Engineer: An arginine stands beside a patch of leucines on our target, large ribosomal subunit protein bL17c from Haematococcus lacustris. Its sequence is: MMRHGNKVKHLGRPADQRKALIRGLVTQLLTHGAIRTTKIKAKVIRPFAEHMITLAKQGTLHARRQAMAFVYDKTLVGRLFEGVQERYGERNGGYTRIKTEPFLRRGDAAEMAIIELV

The starting binder is a nanobody, numbered sequentially along its chain: QVQLVESGGGLVQAGGSLRLSCAASGSKISRARTGWYRQAPGKQRELVAAIGIFGGIDYADSVKGRFTLSRDNAKNTVYLQMNSLKPEDTAVYYCNVHSDDDYWGQGTQVTVSS

The two are predicted to dock like this:
């Protein structure tokens, strides 16, 4: 006998949904060089984006497999690994910059920011 | 602010060539995805060619082998070499720089007569 008082748990956990959002935003950032998002999301994705660049600088097969598992666009991973030394070979960290915007987004008053690759 | 100035458009006979230039100011094109889109009358704006920040170039299938995108970082300028032009290439060509936002030039007309 089915009881309406029991709640069926949602597909996907908050952690899984958060990881998918982070992976998507990092993929967009690496594709375009800059994205506009909320300040909170920009701060959350920064260490993941910089980790992908660090993996590319290592250049090993293991590092590539890690990046391939995280970044949705597999062609982008190849381009990142092929191009990273020219852009970041002489830089140790600090691969991103966050610029906060002076105006809040309509509707939810979210603080907005641009995160960009240096 | 970011300003984009396109040049090099014009009228050309089928089979001919043109070279488009887009000079950028207020943004370093080496730090942004940069390229060209085109829009024919009554059609949606479509990608022609773009160079990513890590050097990869994406071409529309319809232009592969005929068009070549290149970049001169010292002049902050992106070029589109268009060879073997066809009447179907007739459109307004727009330079695009994607950095903190999408920036567009005013467009340059390319007309290919049969």

Analyst: That arginine is target Arg87, on a helix. Every structure and outcome here is computed, and none rests on a binding measurement.

Engineer: Binder Ala32, in CDR1, grazes target His32. Would A32L improve the binder?

Analyst: Probably not; predicted binding looks unchanged. Leucine finds no lasting contact, so the starting design remains the current lead.

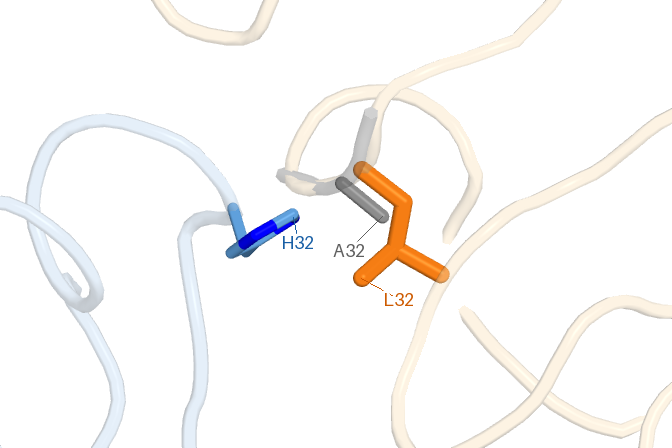
A32L near target His32, with the old side chain gray, the new one orange and target residues blue. These views use one predicted model apiece and draw its polar contacts as dashes; a bond that most other predictions lack is treated as absent in the text.

Engineer: Binder Gly56, in CDR2, brushes target Arg79. What does G56K do?

Analyst: It weakens predicted binding, and the mutant cannot be placed reliably. A positive charge near Arg79 may be unwelcome, or the loop may need glycine's flexibility.

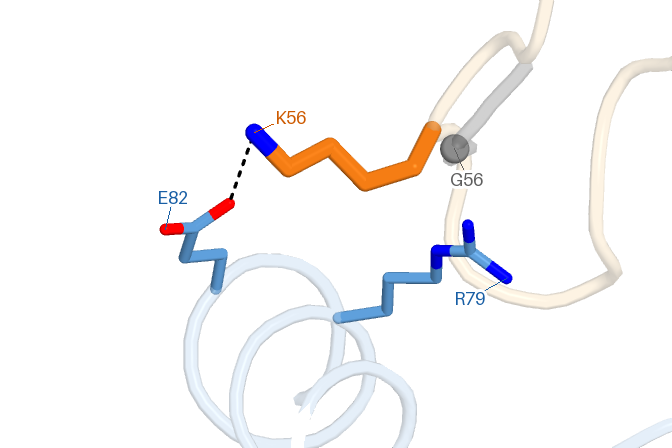
G56K with target Arg79 and Glu82.

Engineer: Characterise F54Y+G56Q. Besides that glycine, it replaces CDR2's Phe54, which nestles among target Leu30, Leu80, Arg87, Tyr88 and Leu117.

Analyst: Unfavourable: predicted binding suffers. The binding arrangement is uncertain, and this pair alone cannot show which mutation is responsible.

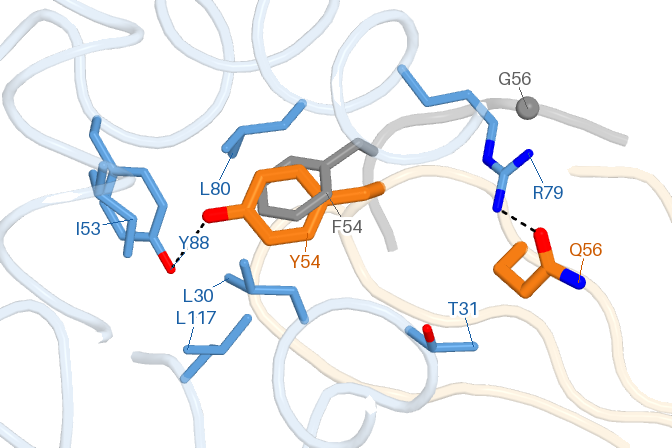
F54Y+G56Q with target Leu30, Arg79, Leu80, Tyr88 and Leu117.

Engineer: Binder Ser30 has a backbone hydrogen bond with target Arg87, and binder Asp58 a salt bridge with target Arg79. Should I prioritize S30Q+D58A?

Analyst: No; expected binding falls, and no trustworthy placement emerges. Alanine cannot form the salt bridge, a plausible cost, though S30Q may contribute.

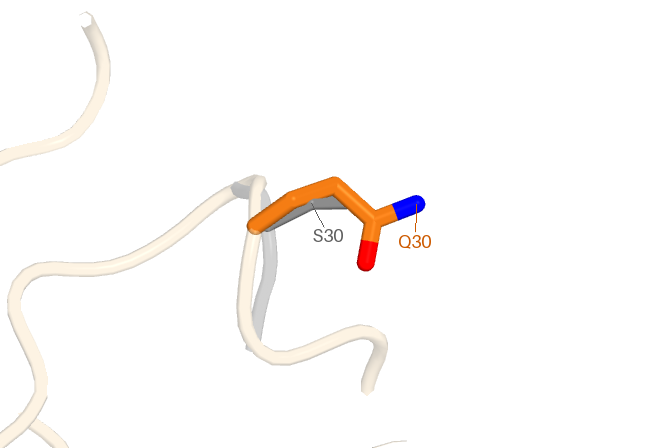
S30Q laid onto the earlier design's pose, with no target residue close enough to draw.

Engineer: Does F54Y alone, in that leucine-lined pocket, make the association less stable?

Analyst: Yes, it is predicted to be less stable, again with an unresolved pose. Tyrosine adds only a hydroxyl, which may be costly to bury there without a partner.

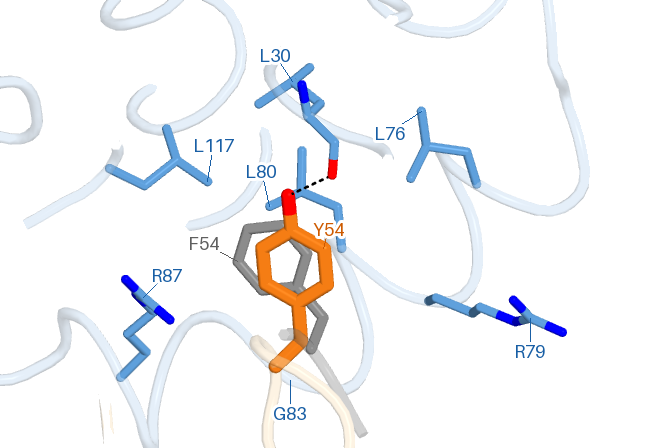
F54Y with target Leu30, Leu80, Arg87 and Leu117.

Engineer: A32L+F54W changes the alanine beside target His32 and the same pocket phenylalanine. How does it compare?

Analyst: It is predicted to bind better and becomes the current lead. Trp54 keeps the pocket contacts, adds target Ile53, Arg79, Gly83 and Val84, and hydrogen-bonds to target Leu30's backbone. The binder's own Ile53 loses target Leu117. Since A32L alone was neutral, the larger ring with its paired NH probably explains the gain.

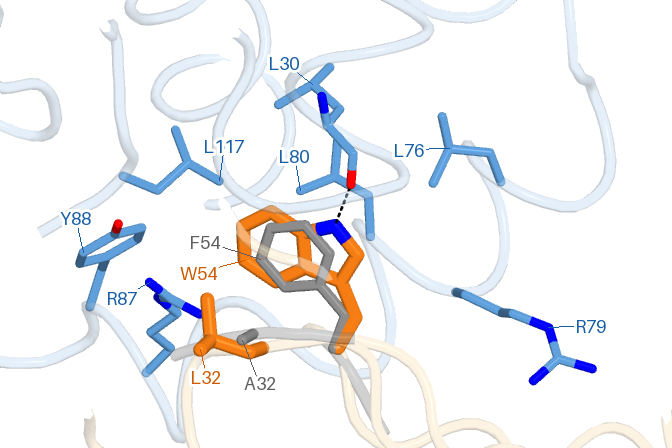
A32L+F54W with target Leu30, Arg79, Leu80, Arg87, Tyr88 and Leu117.

Engineer: Binder Ile53 now rests against target His32 and Gly33, and CDR3's Asp100 against target Ile114. Would I53G+D100Q help?

Analyst: Probably not; predicted binding looks worse. Gly53 makes a backbone hydrogen bond with target Arg87, Gln100 still meets Ile114, and binder Leu32 reaches target Gly33. Losing isoleucine's packing and loosening CDR2 could hurt, but the mutations are not separated.

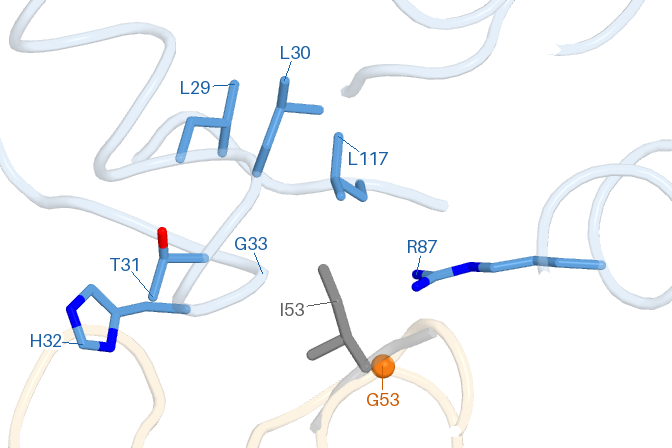
I53G with target Leu30, His32, Gly33 and Arg87.

Engineer: Binder Leu32 has no persistent contact, while Asp58 pairs with target Arg79. What does L32I+D58N do?

Analyst: It weakens modelled binding. Ile32 is similarly unengaged, and Asn58 turns the salt bridge into a hydrogen bond. Both mutants lacking this charge fare worse, suggesting it matters, although each carries another mutation.

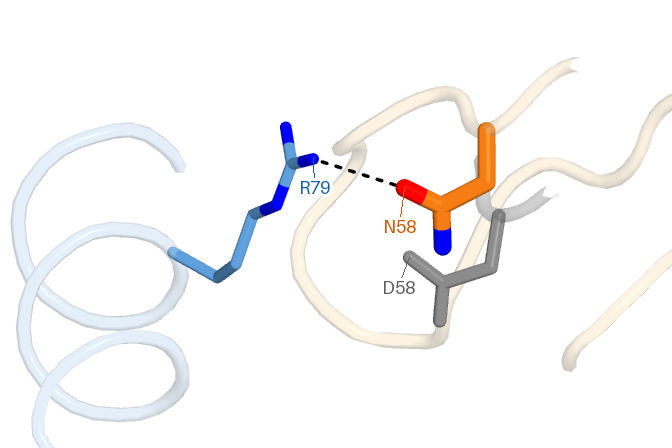
D58N with target Arg79.

Engineer: Characterise I53R, replacing the binder isoleucine against target His32 and Gly33.

Analyst: Strongly unfavourable: predicted binding suffers badly, with no dependable pose. A long, positive side chain probably fits poorly in a confined spot near target Arg87.

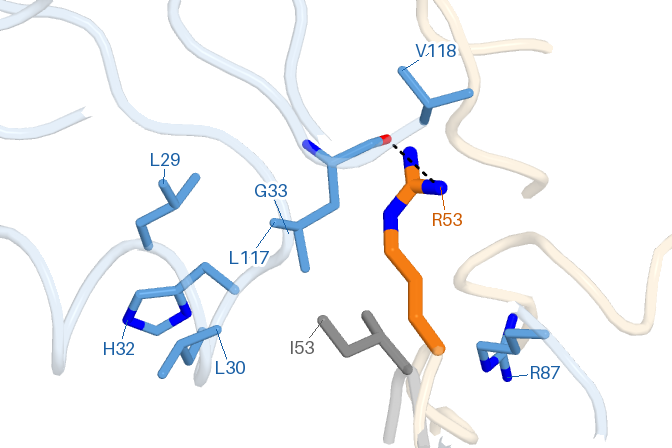
I53R with target His32, Gly33, Arg87 and Leu117.

Engineer: Should I prioritize I53Y, at that same spot?

Analyst: No; expected binding falls. Tyr53 lies against target Arg87 and Leu117, hydrogen-bonds to Tyr88, and makes backbone hydrogen bonds with Arg87 and Val118. Binder Ser30 takes over Arg31's backbone bond with Arg87, which binder Arg71 also approaches. Leaving target His32 and Gly33 may be the cost, but the contacts do not clearly explain it.

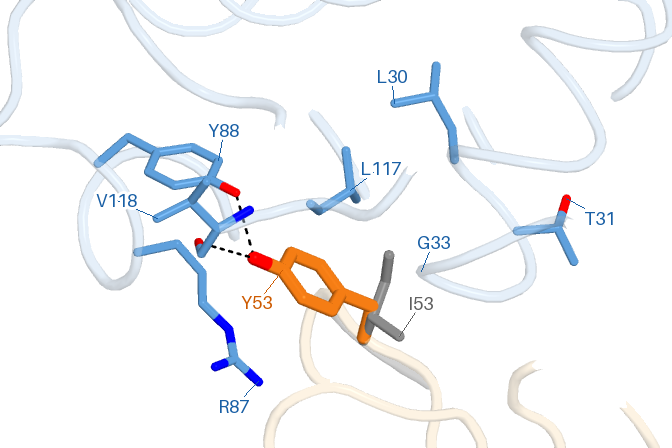
I53Y with target Gly33, Arg87, Tyr88, Leu117 and Val118.

Engineer: Binder Arg31 has that backbone bond with target Arg87, bringing like charges close, and binder Ser99 skims target Ala34. Does R31K+S99Y destabilize the association?

Analyst: No, it is predicted to become more stable, making this the current lead. Lys31 keeps the bond and leans against Arg87. Tyr99 covers target Ala34 and Ile114 and hydrogen-bonds to target Lys99 and Glu116. Tyrosine plausibly suits these partly greasy, partly charged strands, though neither mutation is isolated.

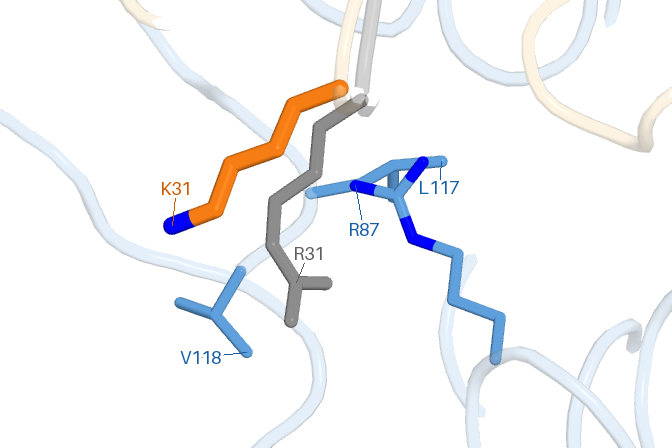
R31K with target Arg87, Leu117 and Val118.

Engineer: Binder Trp54 fills the pocket, and binder His98 touches and hydrogen-bonds to target His32. How does W54V+H98A compare?

Analyst: It is predicted to bind far worse, and its position on the target is uncertain. Valine would leave much of the pocket empty, and alanine cannot replace histidine's ring; either could contribute.

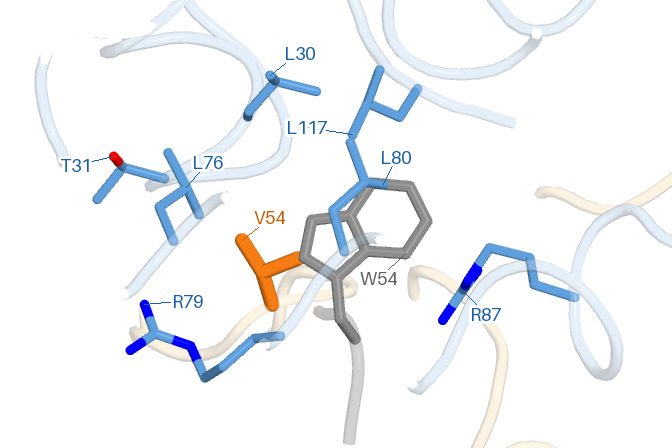
W54V with target Leu30, Leu80, Arg87 and Leu117.

Engineer: Binder Arg33 lightly touches target Thr31 and His32. Would R33F be an improvement?

Analyst: Probably not; predicted binding looks worse. Phe33 settles against His32, but binder Tyr99 gains target Ile35 while losing its hydrogen bonds to target Lys99 and Glu116. The ring may disturb CDR3.

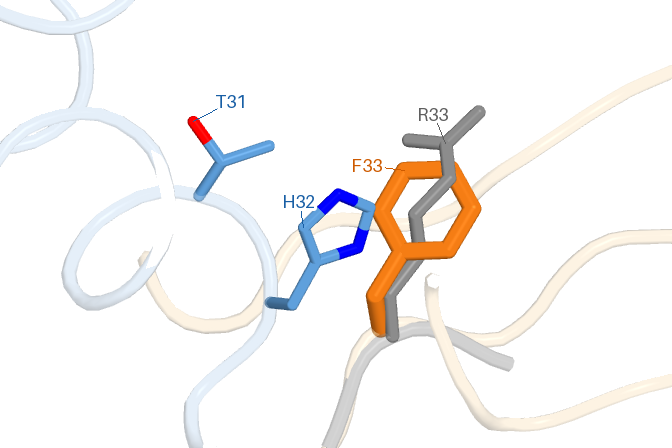
R33F with target Thr31 and His32.

Engineer: Binder Ser30 currently has no stable contact, while Tyr99 engages target Ala34, Ile114, Lys99 and Glu116. What does S30I+Y99R do?

Analyst: It weakens computed binding. Ile30 finds no partner, and Arg99 gives up tyrosine's contacts while placing a positive charge near target Lys99. That seems the likelier cause, though S30I is untested alone.

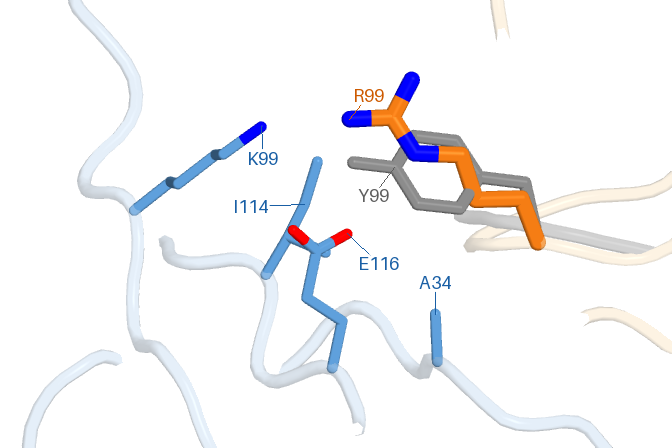
Y99R with target Ala34, Lys99, Ile114 and Glu116.

Engineer: In the current lead, binder Ile53 touches target Leu30, His32 and Gly33 and has a backbone hydrogen bond with Arg87. Characterise I53P.

Analyst: Strongly favourable: predicted binding improves greatly, and this becomes the current lead. Pro53 keeps that bond and fits against target Thr31, His32, Gly33 and Leu117. Binder Arg33 now pairs backbones with target His32, Trp54 presses against target Leu30, and Ile57 makes a backbone bond with target Arg79, although Lys31 loses its bond with Arg87. Compact, rigid proline may hold CDR2 in a fitting shape, which flexible glycine and bulky arginine or tyrosine would not.

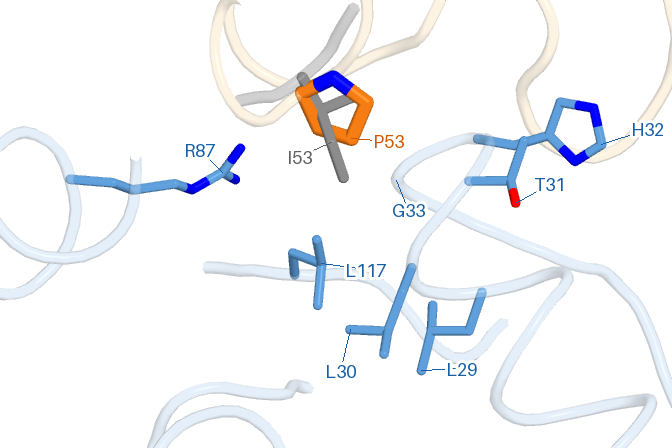
I53P with target Thr31, His32, Gly33, Arg87 and Leu117.

Engineer: Binder Lys31 touches target Arg87 and Val118, near positive Arg97. Binder Asp100 touches target Arg36 and Ile114, near negative Glu101. Should I prioritize K31L+D100G?

Analyst: Yes; expected binding rises, so it becomes the current lead. Leu31 keeps both contacts, and Gly100 pairs backbones with target Ala34. Binder Ser30 regains its bond with target Arg87, and Leu32 reaches Ala34. Binder Pro53 loses target Gly33, while Tyr99 lies closer against target Glu116 but releases Lys99. Each mutation removes a possible charge repulsion, so either may help.

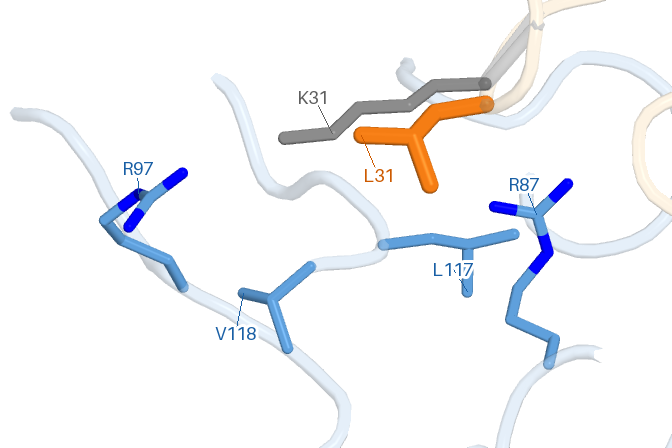
K31L with target Arg87, Arg97, Leu117 and Val118.

Engineer: Does L31P+G100Q make the association less stable? It replaces the leucine against target Arg87 and Val118 and the glycine bonded to target Ala34.

Analyst: Yes, predicted stability drops. Pro31 touches target Leu117 instead, Gln100 exchanges the backbone bond for contact with target Ile114, and binder Asp101 loses its salt bridge with target Arg36. Either mutation could distort its loop.

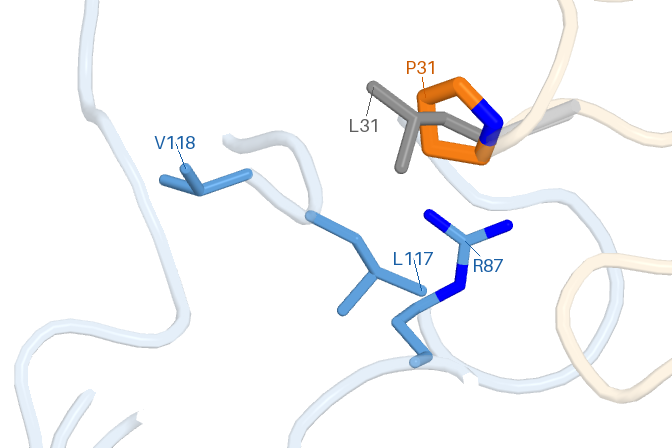
L31P with target Arg87, Leu117 and Val118.

Engineer: Which design comes out best?

Analyst: The one carrying R31L+A32L+I53P+F54W+S99Y+D100G, predicted to bind far better than the start, with a confidently modelled interface: QVQLVESGGGLVQAGGSLRLSCAASGSKISLLRTGWYRQAPGKQRELVAAIGPWGGIDYADSVKGRFTLSRDNAKNTVYLQMNSLKPEDTAVYYCNVHYGDDYWGQGTQVTVSS

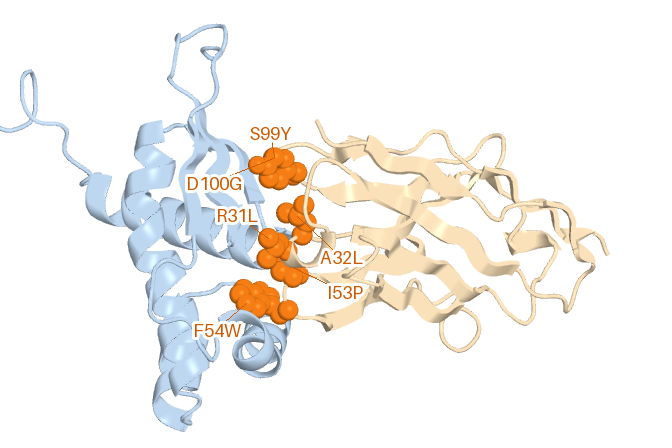
The final complex, with the target pale blue, the binder pale orange and side chains that differ from the start as orange spheres.

Engineer: What does this target want from a binder?

Analyst: The predictions favor tryptophan at binder position 54, filling the pocket between target Leu30, Leu80, Tyr88 and Leu117, with proline beside it at 53. They favor Asp58 opposite target Arg79 and Tyr99 across target Ala34, Ile114 and Glu116. Leu31 against target Arg87 and Gly100 near Ala34 are favored as a pair. The best design also keeps binder Arg33 and His98 against target His32, and Asp101 paired with target Arg36.

They disfavor tyrosine at 54, bulky side chains at 53, lysine at 56 and phenylalanine at 33. Mutants combining several changes also argue, less firmly, against shrinking Trp54, neutralizing Asp58 or putting a positive charge at 99. Extra contacts alone are a poor guide: the predictions favor those that preserve the fit of the surrounding loops.